A tryptophan sits at one end of a mostly helical patch on the MTH538 TIR-like domain from the Bacteroidota/Chlorobiota group. A proline, a leucine and an isoleucine lie nearby, with charged side chains around them. This patch was the site for a 93-residue helical minibinder.

Target: MANRKNVFLSHHSVDEHQIGKLKALLGRKGYEIRNSSIDSTKPNNATSPDYIKSILRPLINWAGTFVCIIGKDTATREWVNWEIKQAHLQGKHIVGVFAHGASDADVPENLNKYGHSLVKWTGDNLINAIEGDTKWCNDDGTSRPNFSGILRSTC

Starting binder: MKTIKELIEEIRKLAKEALDEGMKSEAEAVFGMLENIEEEPEMAKYFAKDGIEFMKEKIPKYGKEKKKILKEIKELFKQILKIAKEEEAKANQ

Folding the sequences together gives this model.
Amino acid sequence: MANRKNVFLSHHSVDEHQIGKLKALLGRKGYEIRNSSIDSTKPNNATSPDYIKSILRPLINWAGTFVCIIGKDTATREWVNWEIKQAHLQGKHIVGVFAHGASDADVPENLNKYGHSLVKWTGDNLINAIEGDTKWCNDDGTSRPNFSGILRSTC
Amino acid sequence: MKTIKELIEEIRKLAKEALDEGMKSEAEAVFGMLENIEEEPEMAKYFAKDGIEFMKEKIPKYGKEKKKILKEIKELFKQILKIAKEEEAKANQ
């Protein structure tokens, strides 16, 4: 698990306060975090898909774990699914976490297809999932049916 | 023996040539990769590796002259990757 301390967070349209708490928790536990922010140090005003992908692929590659923070925003769903597919193609551990207000219906298609773990938002759930736990849960923490070929455990 | 900084400047020059030839999307992606290597040198191997793969994907789309520019960029990213891996290996000794 060479890069398990390196975490990529995908958090499109999730409450920044929730994300701040998560980053603080992970930081205290010694994780390094990078996210899908595009407000960082761009050399120009490029917004093309190639430019965005050229930033995201190295960040996902750097990570040992890809964390999808599940929220209600459908406008970014295509990018979230692309990120999850990239994490899958790169052989990353893929974790989903329900943000406040999110429900089972908000789970991205590629998380259902490729995700290794899906858990309710608690510090313990997230840390265990990042460390390799494969629990597959509904938004209320109960066990979620597994219709994939991926090995997933009960909650 | 060229440094990563010298290689970045060579790639930047070629990316400007690519832009002048109408390869805007490719040039912008390359500029972004270079900026990130400059700002976070420890990420150099990840961005150089992606740069190599990006060039391999784009090269077949173009004719002889544009292809030549992208191939030169690819070779320079390979040199950055080699140096970054060597520096990482020395740091771990």

Every structure and outcome here was computed, so effects on binding are plausible estimates from a prediction model and were never measured.

The starting binder used its second and third helices. Its M43, Y46 and F47 covered the stretch around target P58 and W62, its E40 and E42 paired with target R34, and its S25, F54 and K58 gathered around target D50. The binder also had a D50 of its own, paired with target R57. Each step mutated the running best and was compared with it.

## Step 1: Position 28

E28->L was disfavored by the calculation. In the binder's second helix, E28 had only grazed target A46, S48 and Y51, yet with leucine the binder could not be placed reliably. Such light contacts do little to explain the result, and the starting design stayed.

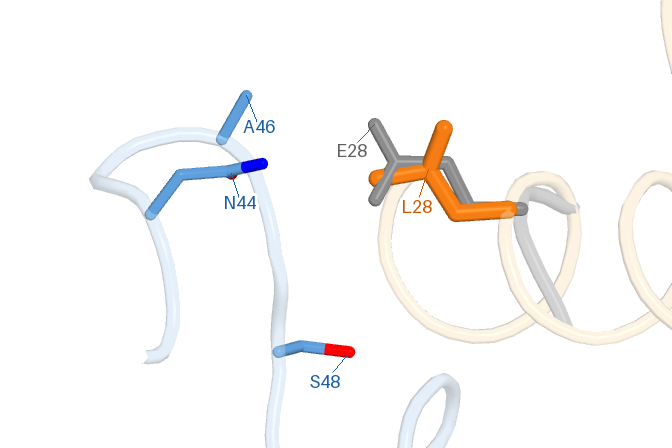
E28->L near target N44, A46 and S48, with the old side chain gray, the new one orange and target residues blue. Throughout, dashed lines are the polar contacts of just the one model drawn; the text follows the consensus of the predictions, so the two can differ.

## Step 2: Along the second helix

The calculation strongly disfavored A29->G + E35->T + E39->A, leaving the binding mode uncertain. Binder A29 had brushed target D50, Y51 and S54, while neither glutamate had a lasting partner. Glycine and threonine both suit helices poorly, so the helix may have suffered, but no single mutation can be blamed.

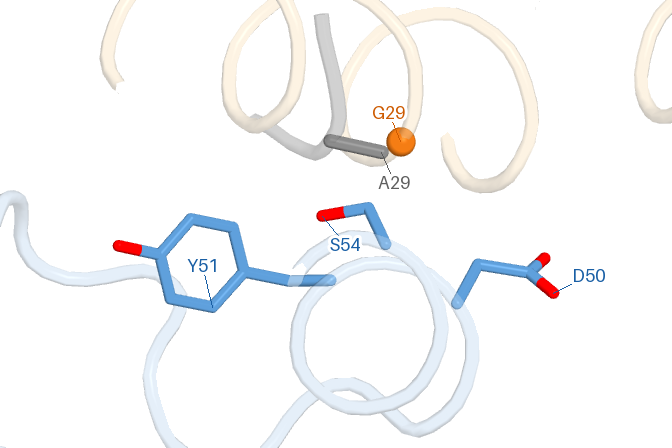
A29->G beside target D50, Y51 and S54.

## Step 3: The loop

E40->D was favored and became the running best. This residue, in the loop between the binder's two contact helices, kept its salt bridge to target R34 with a side chain one carbon shorter. Binder M43 gained contact with target P58 and L59, although binder E42 now lay near the like-charged target E32. The shorter reach may have seated M43 more snugly.

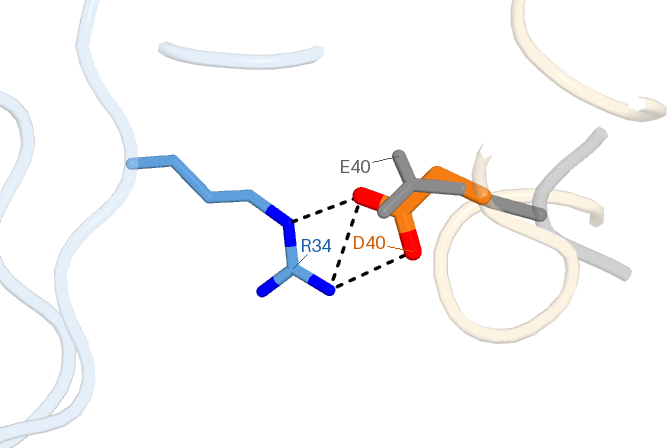
E40->D next to target R34.

## Step 4: Along the third helix

F47->Y + K49->R + F54->I was heavily disfavored, and no dependable complex emerged. Binder F47 had rested on target P58 and F54 on target D50, while K49 only skimmed target N61. Altering both aromatic contacts at once may have been costly, though their effects cannot be separated here.

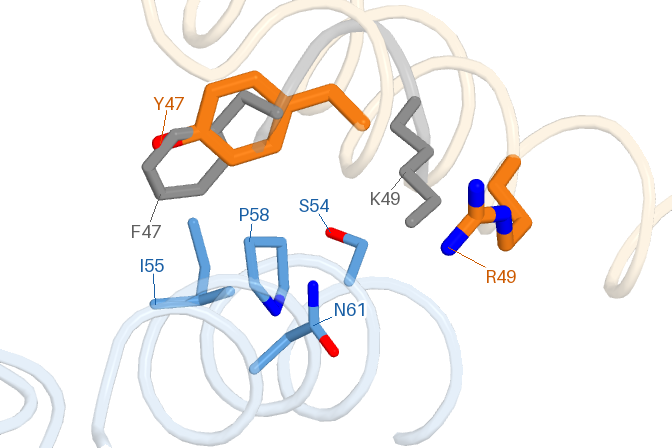
F47->Y + K49->R with target S54, I55, P58 and N61.

## Step 5: Positions 25 and 29

S25->R + A29->Y was disfavored by a wide margin. Binder S25 had hydrogen-bonded to target S48 and D50, and A29 had sat against target D50 with a backbone hydrogen bond to target S54. The arginine formed a salt bridge with target D50 and the tyrosine leaned on S54, but binder F54 and K58 both lost their hold on that aspartate. The larger side chains probably crowded out existing contacts.

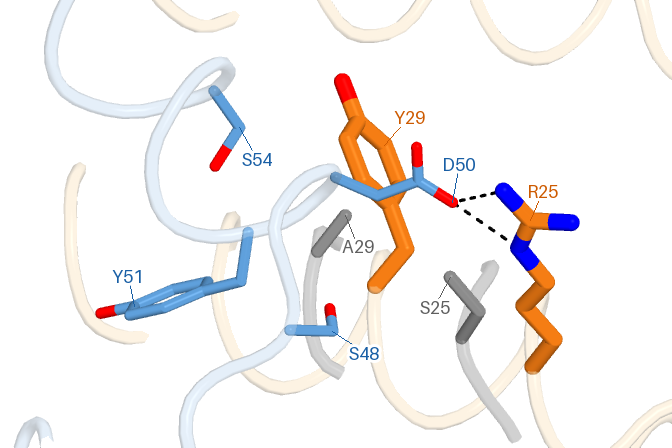
S25->R + A29->Y among target S48, D50, Y51 and S54.

## Step 6: Positions 29 and 33

The calculation came down hard against A29->M + M33->E, and the binder's position became doubtful. Binder A29 and M33 had both met target S54. Methionine added bulk where the helices ran close together, and glutamate put a charge in place of a nonpolar contact. Either could have spoiled the fit.

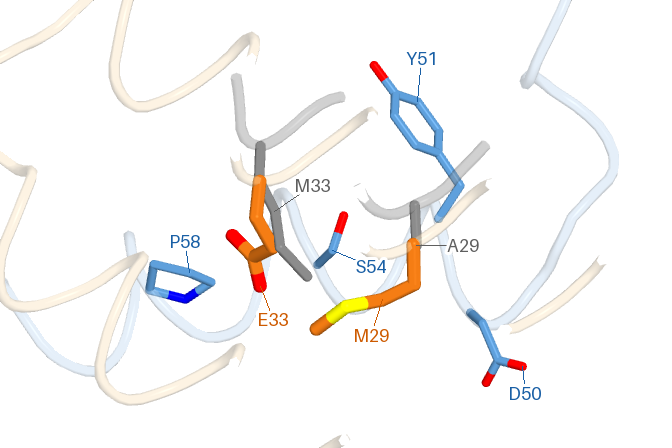
A29->M + M33->E facing target D50, Y51, S54 and P58.

## Step 7: Positions 43 and 46

M43->H + Y46->N was strongly disfavored, with no trustworthy placement. Binder M43 had nestled among target R34, P58, L59 and W62, and Y46 had covered target P58, N61 and W62. More polar replacements presumably made a poor cover for this largely hydrophobic surface.

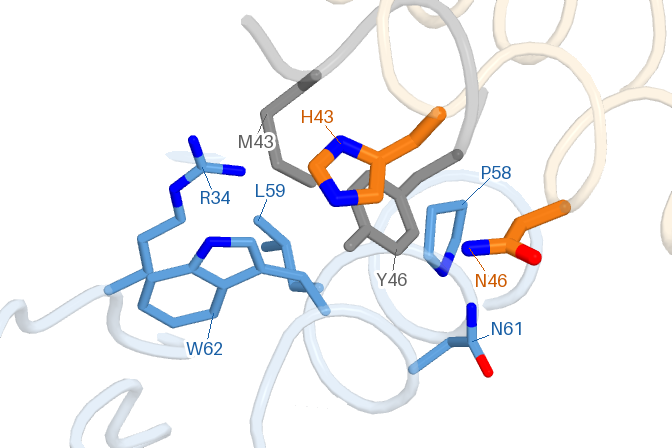
M43->H + Y46->N against target R34, P58, L59, N61 and W62.

## Step 8: Positions 43 and 50

For M43->A + D50->Y, the calculation was sharply unfavorable and settled on no clear arrangement. Alanine removed most of the side chain that reached target L59 and W62. Tyrosine removed the charge from binder D50, which had lain across target R57 and P58 and formed a salt bridge with the arginine. This pair alone could not show which change mattered.

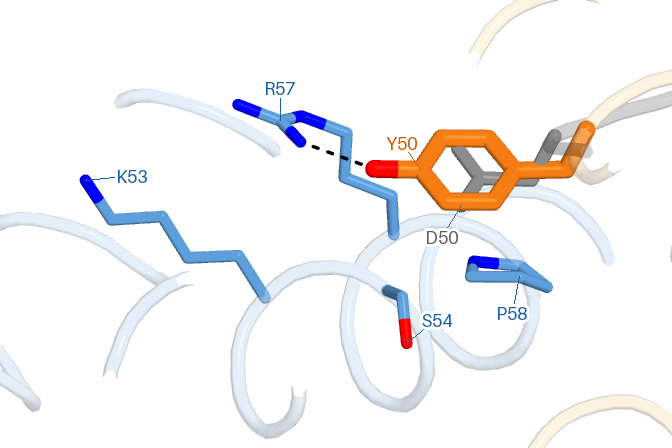
Binder D50->Y near target K53, S54, R57 and P58.

## Step 9: Position 46

Y46->M alone was strongly disfavored, and the predicted complex became unreliable. Methionine is hydrophobic too, so nonpolar character was evidently not enough. The broad, rigid ring of binder Y46 probably fitted over target P58, N61 and W62 in a way a flexible chain could not.

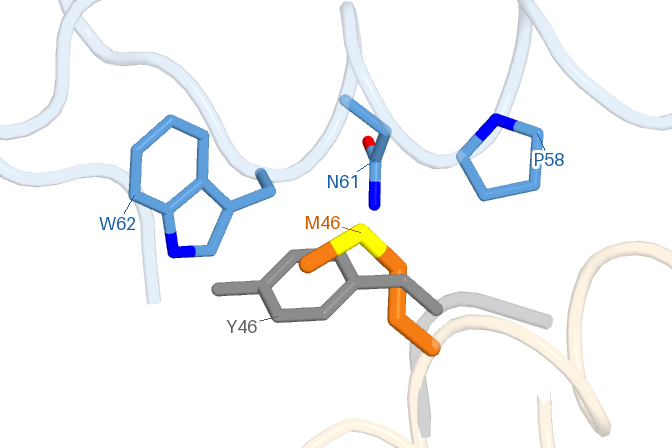
Y46->M beside target P58, N61 and W62.

## Step 10: Positions 25, 29 and 47

S25->D + A29->E + F47->I was disfavored just as clearly, a large setback with no convincing binding mode. Binder positions 25 and 29 both bordered target D50, so the new acids would be expected to repel it. Isoleucine also took away the ring that had rested on target P58.

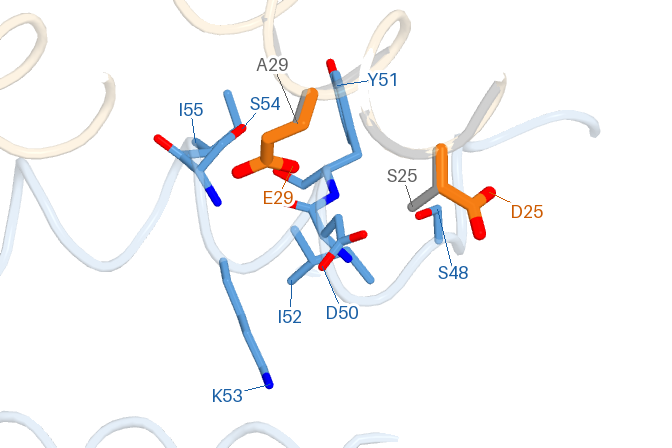
S25->D + A29->E laid onto the earlier design's pose, near target S48, D50, Y51 and S54.

## Step 11: Positions 40, 42 and 46

The calculation heavily disfavored D40->E + E42->Q + Y46->I and could not position the binder with confidence. The first mutation undid step 3. The second removed a charge near target E32, but that same charge had paired with target R34. The third again stripped the ring from beside target W62, which by analogy with step 9 may have been enough.

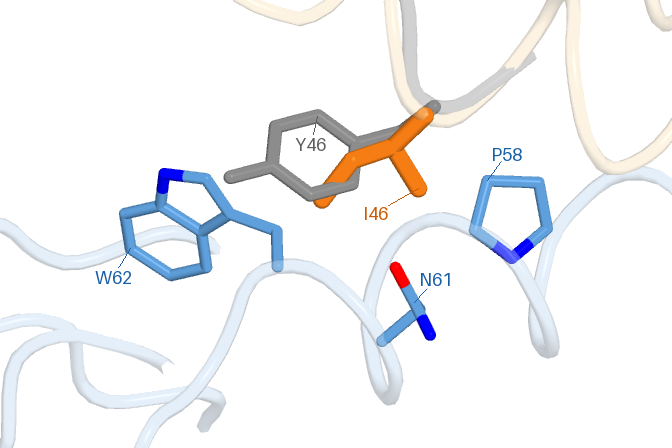
Y46->I laid onto the earlier design's pose, with target P58, N61 and W62.

## Step 12: Positions 43 and 47

M43->A + F47->A was disfavored by a large margin, leaving the complex ill-defined. Both binder residues had touched target P58, and M43 had also reached target R34, L59 and W62. Two methyl groups probably left much of that surface uncovered.

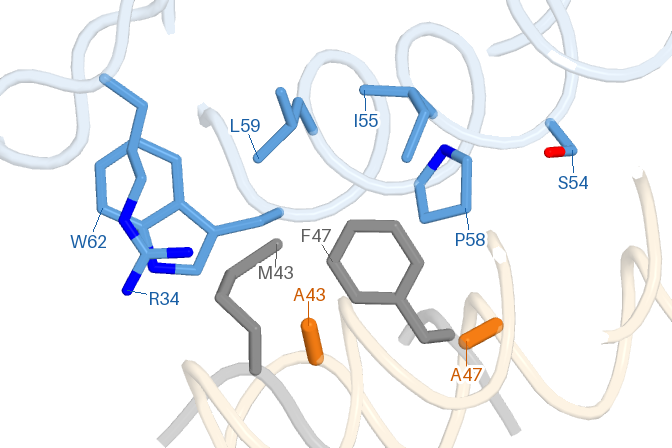
M43->A + F47->A opposite target R34, I55, P58, L59 and W62.

## Step 13: Position 50

Binder D50->P was strongly disfavored, and no credible placement remained. The salt bridge to target R57 was no longer possible. Proline also lacks the backbone NH that a helix needs, so it likely distorted the middle of the binder's third helix.

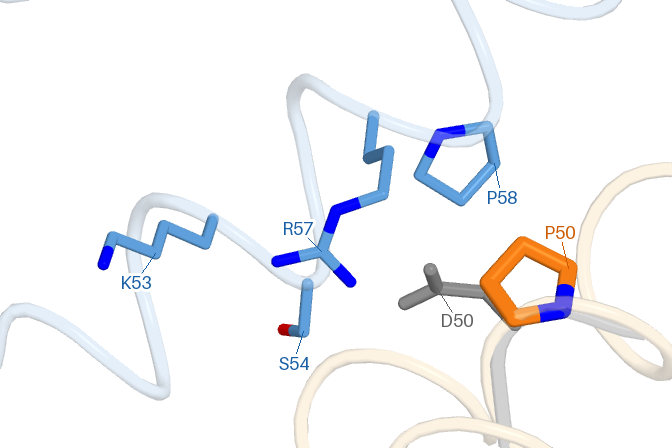
Binder D50->P laid onto the earlier design's pose, near target K53, S54, R57 and P58.

## Step 14: Positions 39, 40 and 50

E39->K + D40->E + D50->W fared very poorly in the calculation, which found no reliable complex. Binder E39 had no regular partner, while D40 and D50 had paired with target R34 and R57, respectively. Tryptophan may have been too bulky, but the return to the longer acid in the loop clouds that reading.

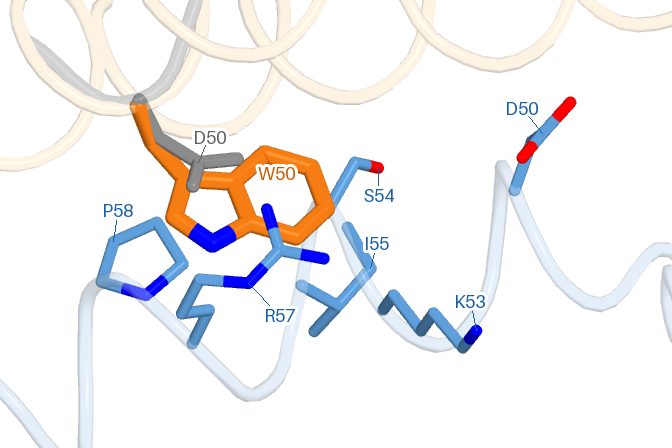
Binder D50->W laid onto the earlier design's pose, with target K53, S54, R57 and P58.

## Step 15: Positions 35, 39 and 71

The calculation favored E35->N + E39->K + K71->E, and all three were carried forward. None of these binder positions, in the second and fourth helices, touched the target consistently before or after. The contacts therefore do not explain the gain, though a change in the binder's surface charge may have contributed.

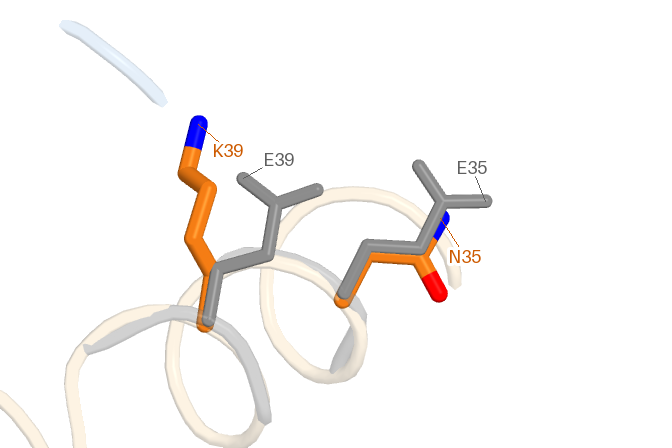
E35->N + E39->K, with no target residue close enough to be drawn.

## Step 16: Position 47

F47->Y, this time by itself, was disfavored. In the running best, binder F47 lay against target I55 and P58. Tyrosine kept only the proline contact, and the backbone hydrogen bond from binder A29 to target S54 disappeared. The added hydroxyl seems to have fitted badly in this nonpolar spot and shifted the helices.

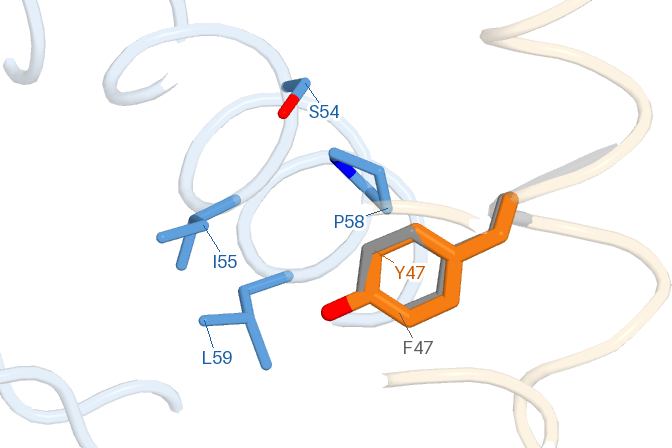
F47->Y among target S54, I55, P58 and L59.

## Step 17: Positions 36 and 50

N36->Q + D50->Y was favored and gave a new running best. In the binder's second helix, the longer glutamine turned a glancing touch on target I55 into real packing. Binder Y50 gave up the salt bridge but spread across target K53, S54, R57 and P58, while binder M43 and Y46 lost contact with that proline.

An aromatic ring can lie well along the carbon chains of lysine and arginine, which may have repaid those losses, though the credit belongs to the pair. In hindsight, M43->A is the likelier culprit in step 8, but the background differed too.

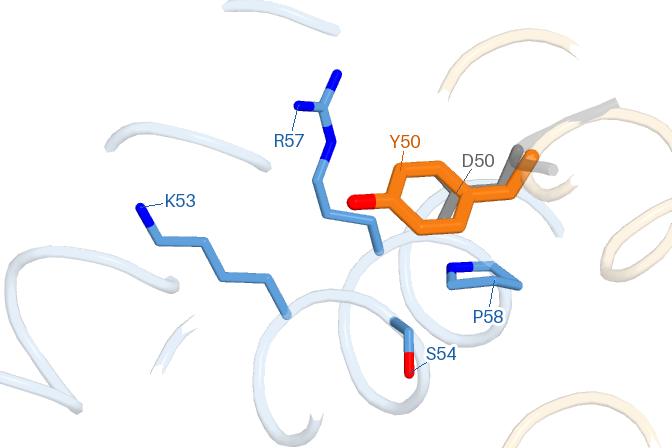
Binder D50->Y against target K53, S54, R57 and P58.

## Step 18: Positions 28, 54 and 58

E28->M + F54->Y + K58->A was disfavored by the calculation. Binder M28 settled against target S48, but Y54 only grazed target D50 and A58 lost the salt bridge to it. Elsewhere, binder F31 and N35 picked up target Y51, and Y50 hydrogen-bonded to target R57. However, binder A29, Y46 and Y50 lost contact with target D50, N61 and K53, respectively. The looser grip on target D50 plausibly outweighed the gains.

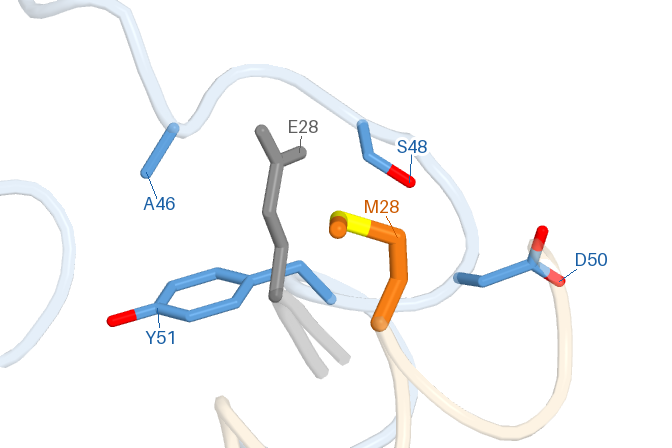
E28->M near target A46, S48, D50 and Y51.

## The resulting design

The best design overall came from step 17 and carried E35->N + N36->Q + E39->K + E40->D + D50->Y + K71->E. The calculation favored it greatly over the start, and its predicted interface was confident.

Final binder: MKTIKELIEEIRKLAKEALDEGMKSEAEAVFGMLNQIEKDPEMAKYFAKYGIEFMKEKIPKYGKEKKKILEEIKELFKQILKIAKEEEAKANQ

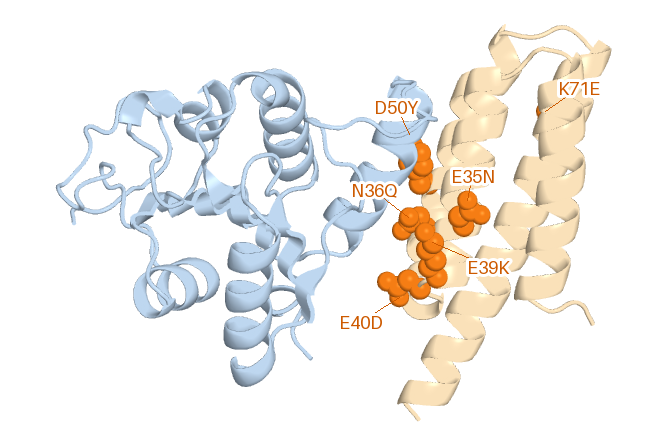
The whole final complex, with the target pale blue, the binder pale orange and side chains that differ from the start as orange spheres.

## What this target wants

The predictions favor a hydrophobic center on the binder's third helix: methionine at 43 against target L59 and W62, tyrosine at 46 over N61 and W62, and phenylalanine at 47 on I55 and P58. Single mutations supported the choices at 46 and 47, while 43 was only changed in combination. Binder Y50, lying along target K53 to P58, and Q36, reaching target I55, were favored together.

At one edge, the predictions favor acids at binder 40 and 42 facing target R34, with aspartate preferred to glutamate at 40. At the other, the best design surrounded target D50 with the binder's small S25 and A29, the ring of F54 and the positive charge of K58, with M33 nearby on target S54.

The predictions argue against bulk or negative charge at binder 25 and 29, small or polar replacements for 43 and 46, a hydroxyl on the ring at 47, and proline within the contact helix. They also caution against buying a new contact at the cost of those already holding target D50.